# Mutating a minibinder against a Bpu10I family endonuclease

A phenylalanine sits on one of this target's helices, with a tyrosine, a methionine and several isoleucines nearby. Beside this largely hydrophobic patch runs a β-strand with backbone groups free to pair. The target is a Bpu10I family restriction endonuclease from Cyanophyceae, possibly just one domain of it, and the binder is a 74-residue minibinder.

Target sequence: MIQSFDPEFQDYKLIKSHLGYVCAECKTNLDKAMFQEAVATSRDLKIAVPGSLYFLICEFLDMAPISIISTQIDDVLIVRKTKRMSSNIRQEYRTPEERQLHRQEYLDFLDSSKYYPDVFQRMIDKIQVLIDNTSPSMENVLDQGHF

Starting binder: GLADAVRMRVRARPDPDGEEITLEIEIELLRPLSPEERRELLDELIEFVQSAFRGRRVKRIIIRFRPASSRRRR

Predicted complex (target, then binder):
Amino acid sequence: MIQSFDPEFQDYKLIKSHLGYVCAECKTNLDKAMFQEAVATSRDLKIAVPGSLYFLICEFLDMAPISIISTQIDDVLIVRKTKRMSSNIRQEYRTPEERQLHRQEYLDFLDSSKYYPDVFQRMIDKIQVLIDNTSPSMENVLDQGHF
Amino acid sequence: GLADAVRMRVRARPDPDGEEITLEIEIELLRPLSPEERRELLDELIEFVQSAFRGRRVKRIIIRFRPASSRRRR
């Protein structure tokens, strides 16, 4: 992470040369422990790179949803819009006989677990805002009356 | 077009022990982008993000947007 500002040093351009910084952490199954780790990581990122975006992306949700408004996480994205199979259900299907009996249910679960592009669009929309706001022009600012 | 306005570099960095990678995408904006060019760029980023879950074990994606080093702006 580049933290320093030094206008006389050539490496100061690393701090000045970033219009935006985006980090996305990717998990197959998002549980509460991983979420709490992301809360800490997002805080550390935003301290190190003010104005950065931090996304937590997972295929399957394995926690109860909670508000992120008090965290530095910009969004939590569940790209398959699906919960992980319950551990109680998975224990119920542990023996070969139980798995054979419920094979069609398991295959249906896999077939229903697709990626949803509209979830990714949420991240892209926030990146668009970042890009739009990193190079304000005097003409636009005076026209709109804010920046 | 977009090729004249953007310089993109993509680097995949594997973990030493793992099969997981970090994707680093550096995007240099050589000039201000038109609305159409912004949409094209964002469409390409969507495809990179989606690929993280289809064919590779990607644990982290880092995207850096950088301004052009331009003397004309001074």

Nothing here is measured: the structures are predicted, and each effect comes from comparing computed interfaces.

The starting binder pairs its third strand with the target's strand from Leu19 to Cys26. Its helix lies across the target's Phe120, the phenylalanine above, and the neighboring Met123, Ile124 and Ile127. Each design makes two mutations in the binder and is compared with the best design so far. Because they come in pairs, credit and blame can rarely be pinned on one.

## Leucine 45 to glutamate, arginine 66 to histidine

The binder's Leu45, on the helix, only grazes the target's Ile124. Arg66, on the third strand, brushes the target's Leu14, His18 and Leu19.

The pair is predicted to be strongly deleterious. Glu45 makes no lasting contact, and His66 still only brushes His18 and Leu19. Such small changes don't explain the drop, though a charge beside the hydrophobic patch may be costly.

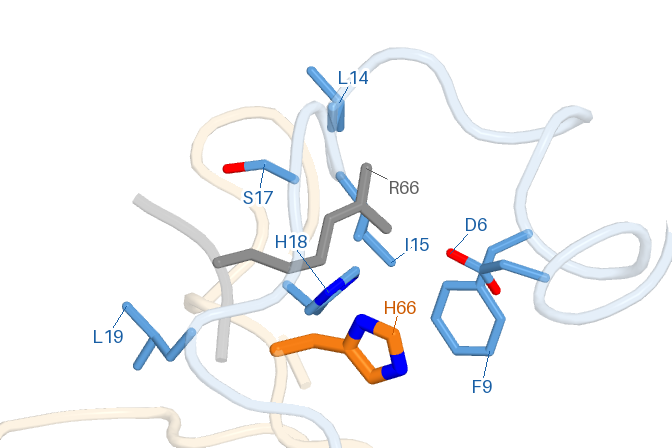
Arginine 66 to histidine near the target's His18 and Leu19, with the old side chain gray, the new one orange and target residues blue. In every panel, a dashed line is a polar contact in that particular model; the text counts only contacts that most of the models share.

## Lysine 59 to methionine, phenylalanine 65 to leucine

Lys59, in the loop before the binder's third strand, makes a backbone hydrogen bond with the target's Cys26. Phe65, on that strand, pairs with the backbone of the target's Leu19 and Gly20, and its ring rests against Gly20, Ile127 and Ile131.

These mutations are predicted to be deleterious. The backbone bonds all survive, but Leu65 trades Ile127 for the target's Leu130. Glycine has no side chain, and a broad ring may fill the space above Gly20 better than leucine does.

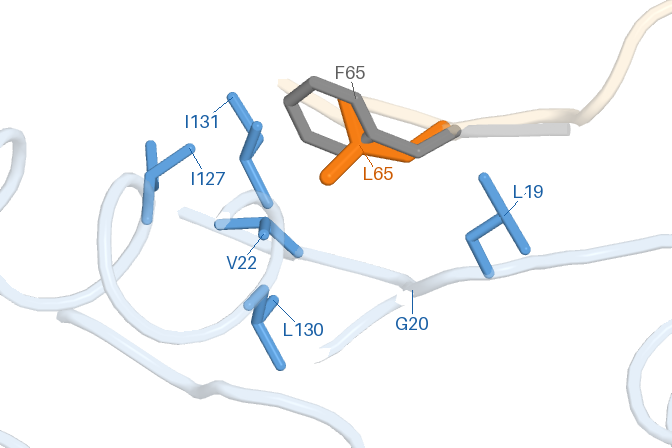
Phenylalanine 65 to leucine, with the target's Gly20, Ile127, Leu130 and Ile131.

## Arginine 60 to phenylalanine, arginine 66 to tyrosine

On the binder's third strand, Arg60 lies against the target's Cys23 and forms a salt bridge with Glu25. Arg66 has only its light contacts around the target's His18.

The change is predicted to be beneficial, and this becomes the best design so far. Phe60 gives up the salt bridge but still covers Cys23 and Glu25, while Tyr66 settles against the target's Lys16, Ser17 and His18. Rigid rings may cover these surfaces better than flexible arginines, and exposed salt bridges often contribute little.

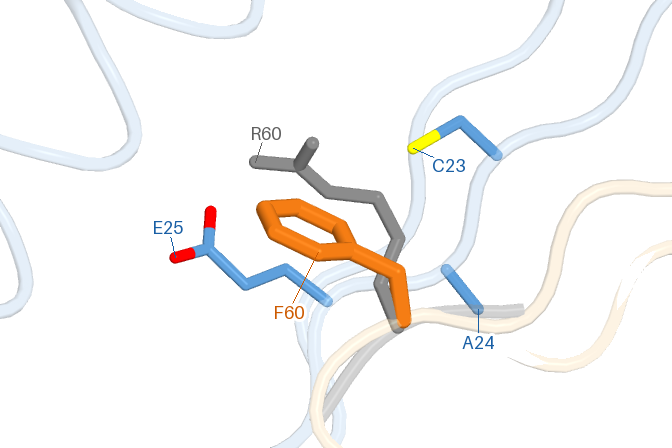
Arginine 60 to phenylalanine beside the target's Cys23, Ala24 and Glu25.

## Glutamine 50 to isoleucine, tyrosine 66 to phenylalanine

Gln50, on the binder's helix, leans on the target's Phe120. The newly installed Tyr66 touches the target's Lys16, Ser17 and His18.

The predicted effect is neutral, so neither mutation is kept. Ile50 still meets Phe120, and Phe66 retains Lys16 and His18 while losing Ser17. Neither the glutamine's amide nor the tyrosine's hydroxyl appears essential.

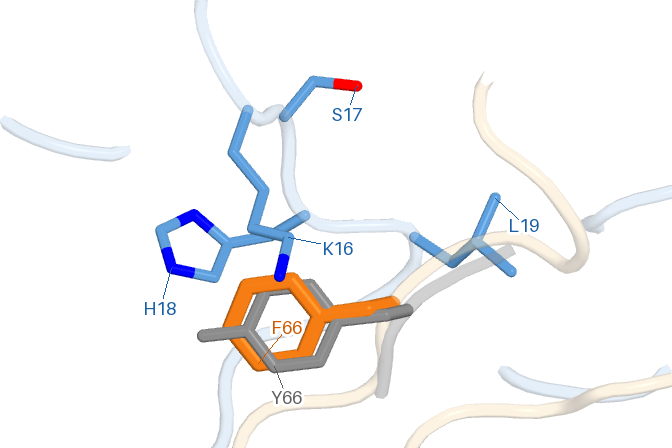
Tyrosine 66 to phenylalanine next to the target's Lys16, Ser17 and His18.

## Phenylalanine 65 to alanine, tyrosine 66 to asparagine

The binder's Phe65 bridges the target's strand at Gly20 and its helix at Ile127 and Ile131. Next door, Tyr66 covers the target's Lys16 to His18.

This design is predicted to be strongly deleterious, and the binder shifts position. Ala65 keeps the backbone bonds, but its packing shrinks to Ile131. Asn66 hydrogen-bonds to His18 in place of the ring's broad contact. New polar contacts apparently cannot make up for the lost aromatic surface.

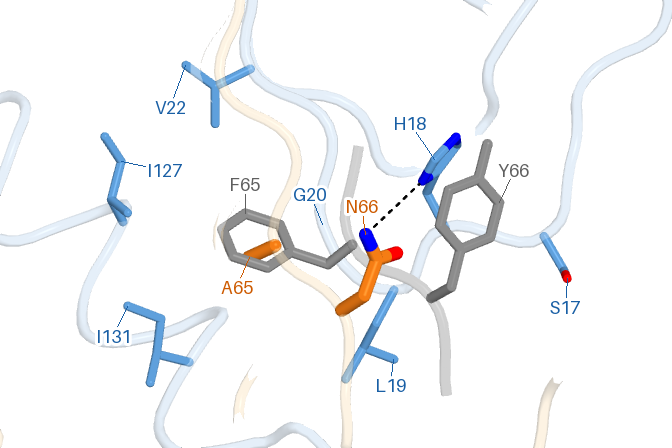
Phenylalanine 65 to alanine and tyrosine 66 to asparagine, with the target's His18, Gly20, Ile127 and Ile131.

## Glutamate 28 to aspartate, phenylalanine 65 to aspartate

Glu28, on the binder's second strand, has no regular contact with the target. Phe65 occupies the hydrophobic space between the target's Gly20, Ile127 and Ile131.

The result is predicted to be severely deleterious, with no reliable placement of the binder from which to read contacts. Asp65 is the likelier cause, since burying a carboxylate among isoleucines would strip away its water without offering a partner.

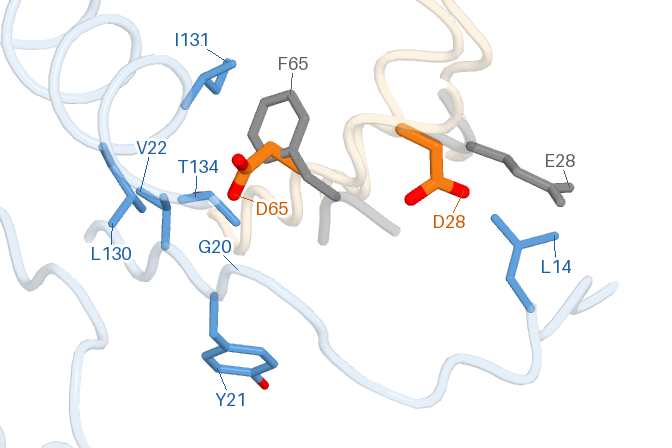
Phenylalanine 65 to aspartate and glutamate 28 to aspartate, with the target's Gly20, Val22, Leu130 and Ile131.

## Phenylalanine 60 to asparagine, isoleucine 63 to valine

Both positions belong to the binder's third strand. Phe60 covers the target's Cys23 and Glu25, and Ile63 pairs with the backbone of the target's Val22.

A strongly deleterious effect is predicted, along with a shifted pose. Val63 keeps its backbone bond, but Asn60 merely skims the target's Ala24, Glu25 and Cys26. Shrinking both side chains probably leaves the paired strands with too little packing.

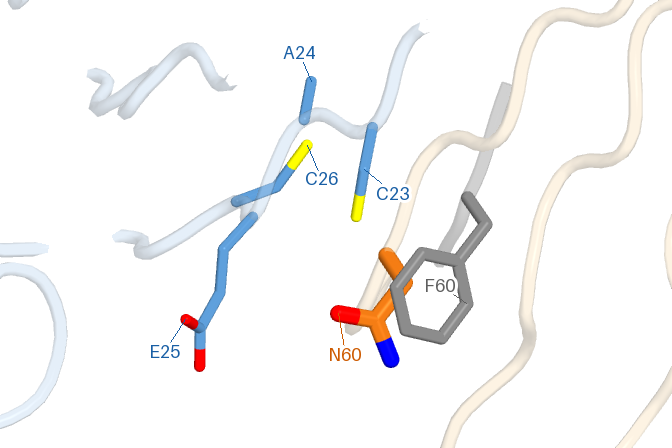
Phenylalanine 60 to asparagine along the target's Cys23 to Cys26.

## Leucine 30 to proline, lysine 59 to arginine

These are both loop residues in the binder. Leu30 makes no consistent target contact, and Lys59 bonds to the target's Cys26 through its backbone.

The pair is predicted to be neutral and is not carried forward. Pro30 stays clear of the target, and Arg59 preserves both the backbone bond and the positive charge, so the target sees much the same surface.

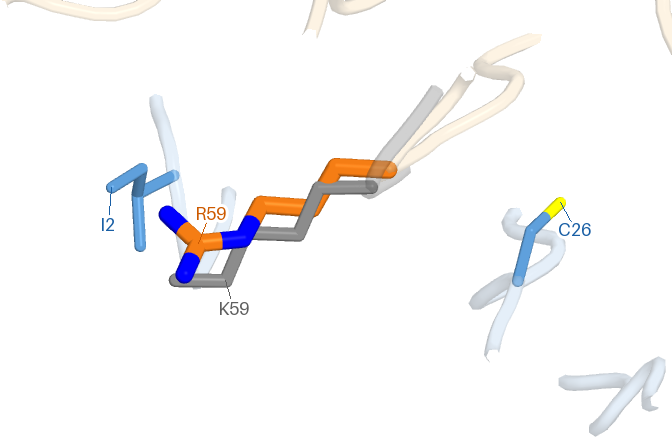
Lysine 59 to arginine near the target's Ile2 and Cys26.

## Glutamine 50 to methionine, arginine 54 to glycine

Toward the end of the binder's helix, Gln50 touches the target's Phe120 and Arg54 rests on the target's Tyr115.

Again the prediction is neutral, and the best design so far stands. Met50 reaches the target's Pro117 as well as Phe120, while Gly54 nearly loses Tyr115. Either both contacts matter little, or a small gain cancels a small loss.

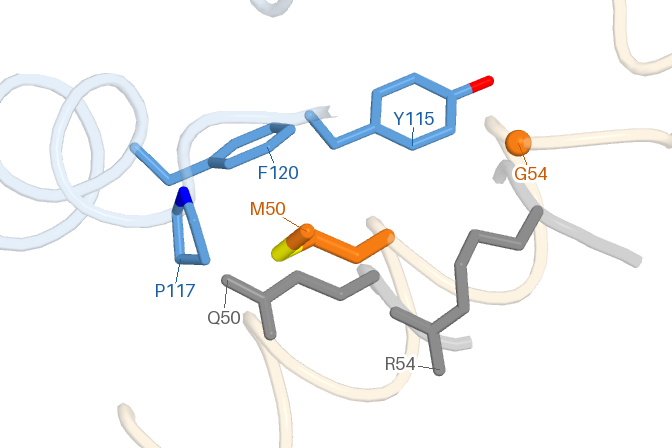
Glutamine 50 to methionine and arginine 54 to glycine, with the target's Tyr115, Pro117 and Phe120.

## Lysine 59 to methionine, phenylalanine 60 to methionine

The binder's Lys59 holds the backbone of the target's Cys26, and Phe60 lies over the target's Cys23 and Glu25.

Together these are predicted to be strongly deleterious. The pose moves, yet both methionines keep the same partners, so the contacts offer little explanation. A flexible chain may be a poor substitute for the flat ring at 60. However, Met59 also appeared in an earlier deleterious design and could share the blame.

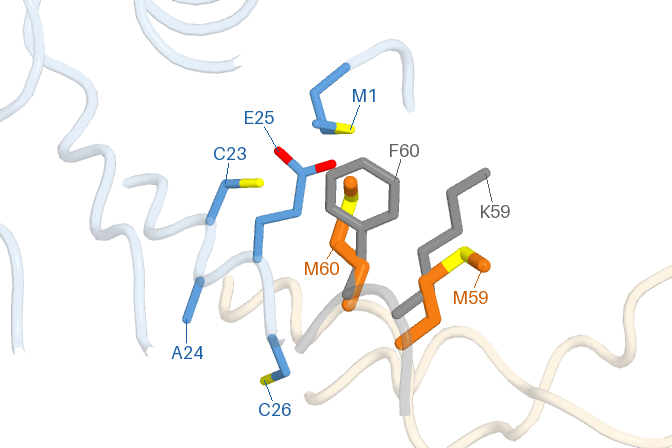
Phenylalanine 60 and lysine 59 to methionine, beside the target's Cys23, Glu25 and Cys26.

## Phenylalanine 53 to arginine, isoleucine 61 to alanine

Phe53, on the binder's helix, nests among the target's Cys26, Ile57, Glu59, Val79, Tyr115 and Phe120. Ile61, on the third strand, also touches Cys26 and pairs with the backbone of the target's Ala24.

The mutations are predicted to be strongly deleterious, and the binder shifts. Arg53 abandons the pocket for a salt bridge with the target's Asp111. Ala61 keeps its backbone bond but loses Cys26, and the binder's Val49 slips off Phe120. A charged side chain probably cannot replace the ring in this largely hydrophobic hollow.

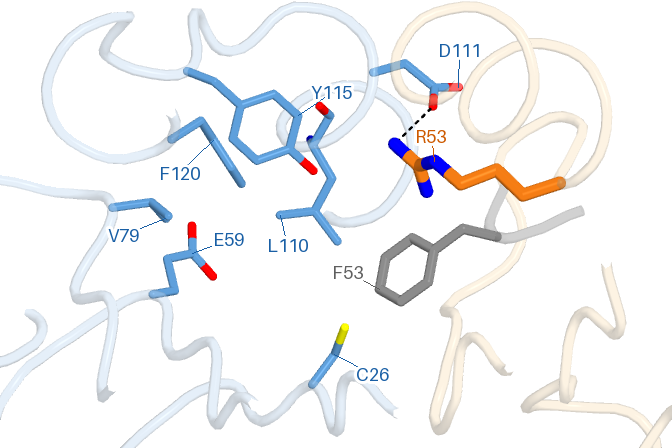
Phenylalanine 53 to arginine, with the target's Cys26, Asp111, Tyr115 and Phe120.

## Leucine 42 to tryptophan, arginine 64 to histidine

Leu42, on the binder's helix, sits against the target's Ile124, Ile127 and Gln128. Arg64, on the third strand, lies along the target's His18 and Tyr21.

Although the pose shifts, the effect is predicted to be neutral, and neither mutation is kept. Both new residues retain the old partners, with Trp42 adding a hydrogen bond to Gln128 and His64 one to His18. There seems to be room for rings here, but hydrogen bonds that compete with water may gain little.

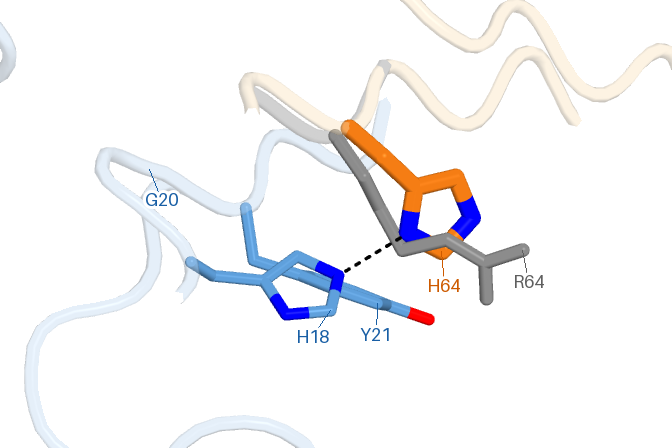
Arginine 64 to histidine against the target's His18 and Tyr21.

## Leucine 29 to valine, phenylalanine 65 to glutamate

In the best design so far, Leu29 on the binder's second strand has no persistent target contact. Phe65 packs against the target's Gly20, Ile127 and Ile131.

This pair is predicted to be highly deleterious. Val29 also stays off the target. Glu65 keeps the backbone bonds but leaves both isoleucines and lies against the target's Leu19. As with aspartate, the likely problem is a charge where the site favors a hydrophobic ring.

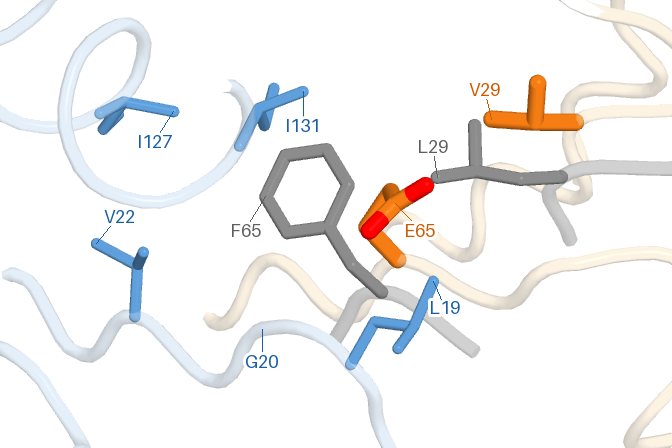
Phenylalanine 65 to glutamate and leucine 29 to valine, with the target's Leu19, Gly20, Ile127 and Ile131.

## Isoleucine 46 to lysine, isoleucine 63 to phenylalanine

Ile46, on the binder's helix, touches the target's Phe120 and Ile124. Ile63, on the third strand, engages the target only through its backbone bond with Val22.

The combination is predicted to be beneficial and becomes the best design so far. Phe63 keeps that bond and now packs against the target's Val22, Met123 and Ile127, plausibly filling space that isoleucine and valine leave empty. Lys46 loses Phe120, but its carbon chain stays on Ile124 and it hydrogen-bonds to the target's Gln121. Either mutation, or both, could supply the gain.

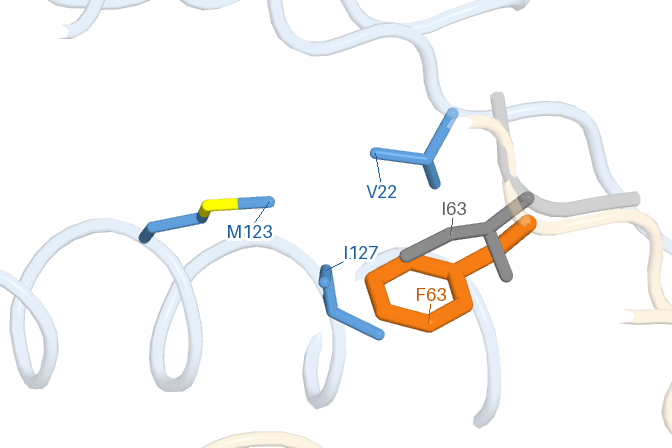
Isoleucine 63 to phenylalanine among the target's Val22, Met123 and Ile127.

## Leucine 42 to alanine, proline 67 to arginine

The binder's Leu42 now rests on the target's Ile124 and Gln128. Pro67, just past the third strand, touches the target's Leu19.

Here the prediction is deleterious. The binder moves, bringing Ala42 against the target's Phe120, Gln121 and Ile124, and its Lys46 loses Gln121. Arg67 keeps Leu19 and adds hydrogen bonds to the target's Ser135 and the backbone of Ser17. Since tryptophan is tolerated at 42, bulk there may help keep the helix seated.

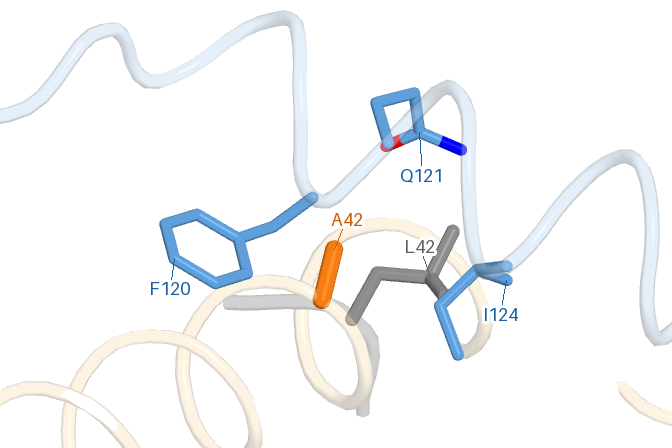
Leucine 42 to alanine near the target's Phe120, Gln121 and Ile124, with the old binder laid onto the new pose.

## Phenylalanine 53 to histidine, arginine 54 to tryptophan

The binder's Phe53 fills the pocket lined by the target's Cys26, Ile57, Cys58, Glu59, Val79, Tyr115 and Phe120. Its neighbor Arg54 leans on Tyr115.

The swap is predicted to be deleterious. His53 holds no stable contact, while Trp54 spreads over Glu59, Val79 and Tyr115. Histidine is probably too polar for the pocket, and tryptophan recovers only part of that surface.

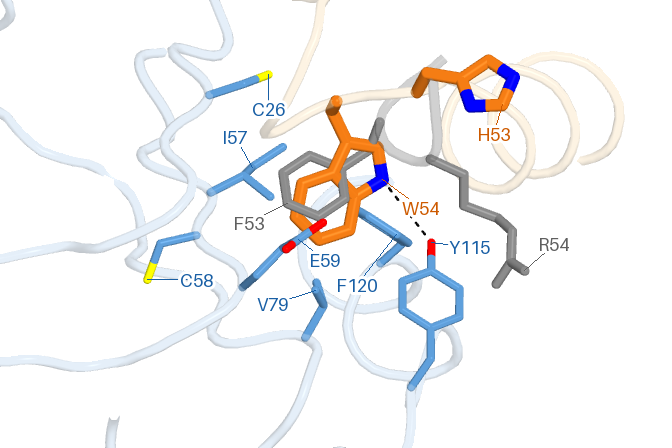
Phenylalanine 53 to histidine and arginine 54 to tryptophan, with the target's Ile57, Glu59, Val79, Tyr115 and Phe120.

## Valine 58 to isoleucine, isoleucine 62 to leucine

Val58, in a binder loop, grazes the target's Cys26. Ile62, on the third strand, packs against the target's Tyr21.

This design is predicted to be deleterious. Ile58 still only grazes Cys26, but Leu62 moves from Tyr21 to the target's Cys23. The pose shifts, and the binder's Phe53 loses the target's Cys58, Glu59 and Val79. Isoleucine's β-branched shape favors strands and may help hold the pairing in place.

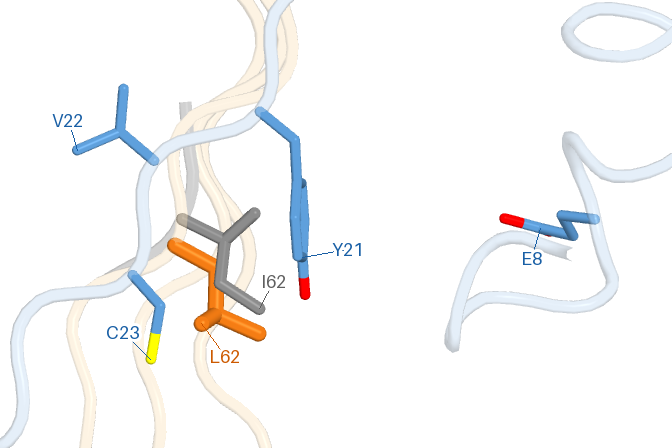
Isoleucine 62 to leucine beside the target's Tyr21, Val22 and Cys23.

## The best design overall

The best design carries isoleucine 46 to lysine, arginine 60 to phenylalanine, isoleucine 63 to phenylalanine and arginine 66 to tyrosine. Its interface is confidently modelled and is predicted to be far better than the starting one.

Final binder: GLADAVRMRVRARPDPDGEEITLEIEIELLRPLSPEERRELLDELKEFVQSAFRGRRVKFIIFRFYPASSRRRR

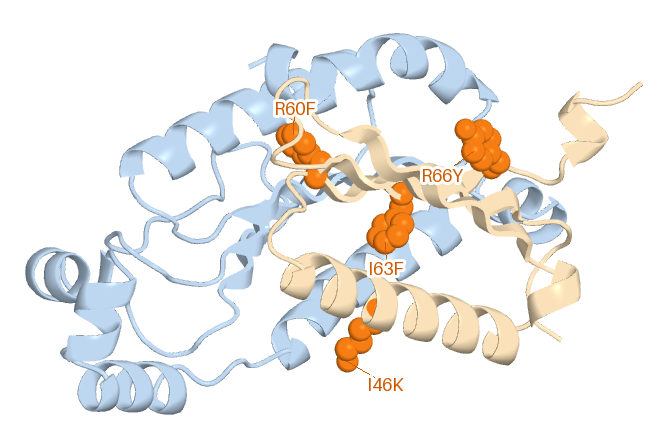
The final complex, with the target pale blue, the binder pale orange and side chains that differ from the start as orange spheres.

## What this target wants

The predictions favor a binder strand paired with the target's Leu19 to Cys26 and well supplied with aromatic side chains. Phe63 and Phe65 reach across to the target's helix around Met123, Ile127 and Ile131. Phe60 covers the target's Cys23 and Glu25, Ile62 meets Tyr21, and tyrosine or phenylalanine at 66 lies against His18.

On the binder's helix, they favor phenylalanine at 53 in the pocket by the target's Tyr115 and Phe120, a bulky residue at 42, and lysine at 46, at least alongside Phe63. Positions 30, 50, 54 and 64 look more forgiving.

The predictions disfavor charged or polar residues at 53 and 65, and replacing the ring at 60 or 65 with something smaller or more flexible. Glutamate at 45 and methionine at 59 are also suspect. Throughout, preserving hydrophobic packing appears to matter more than adding a hydrogen bond or salt bridge.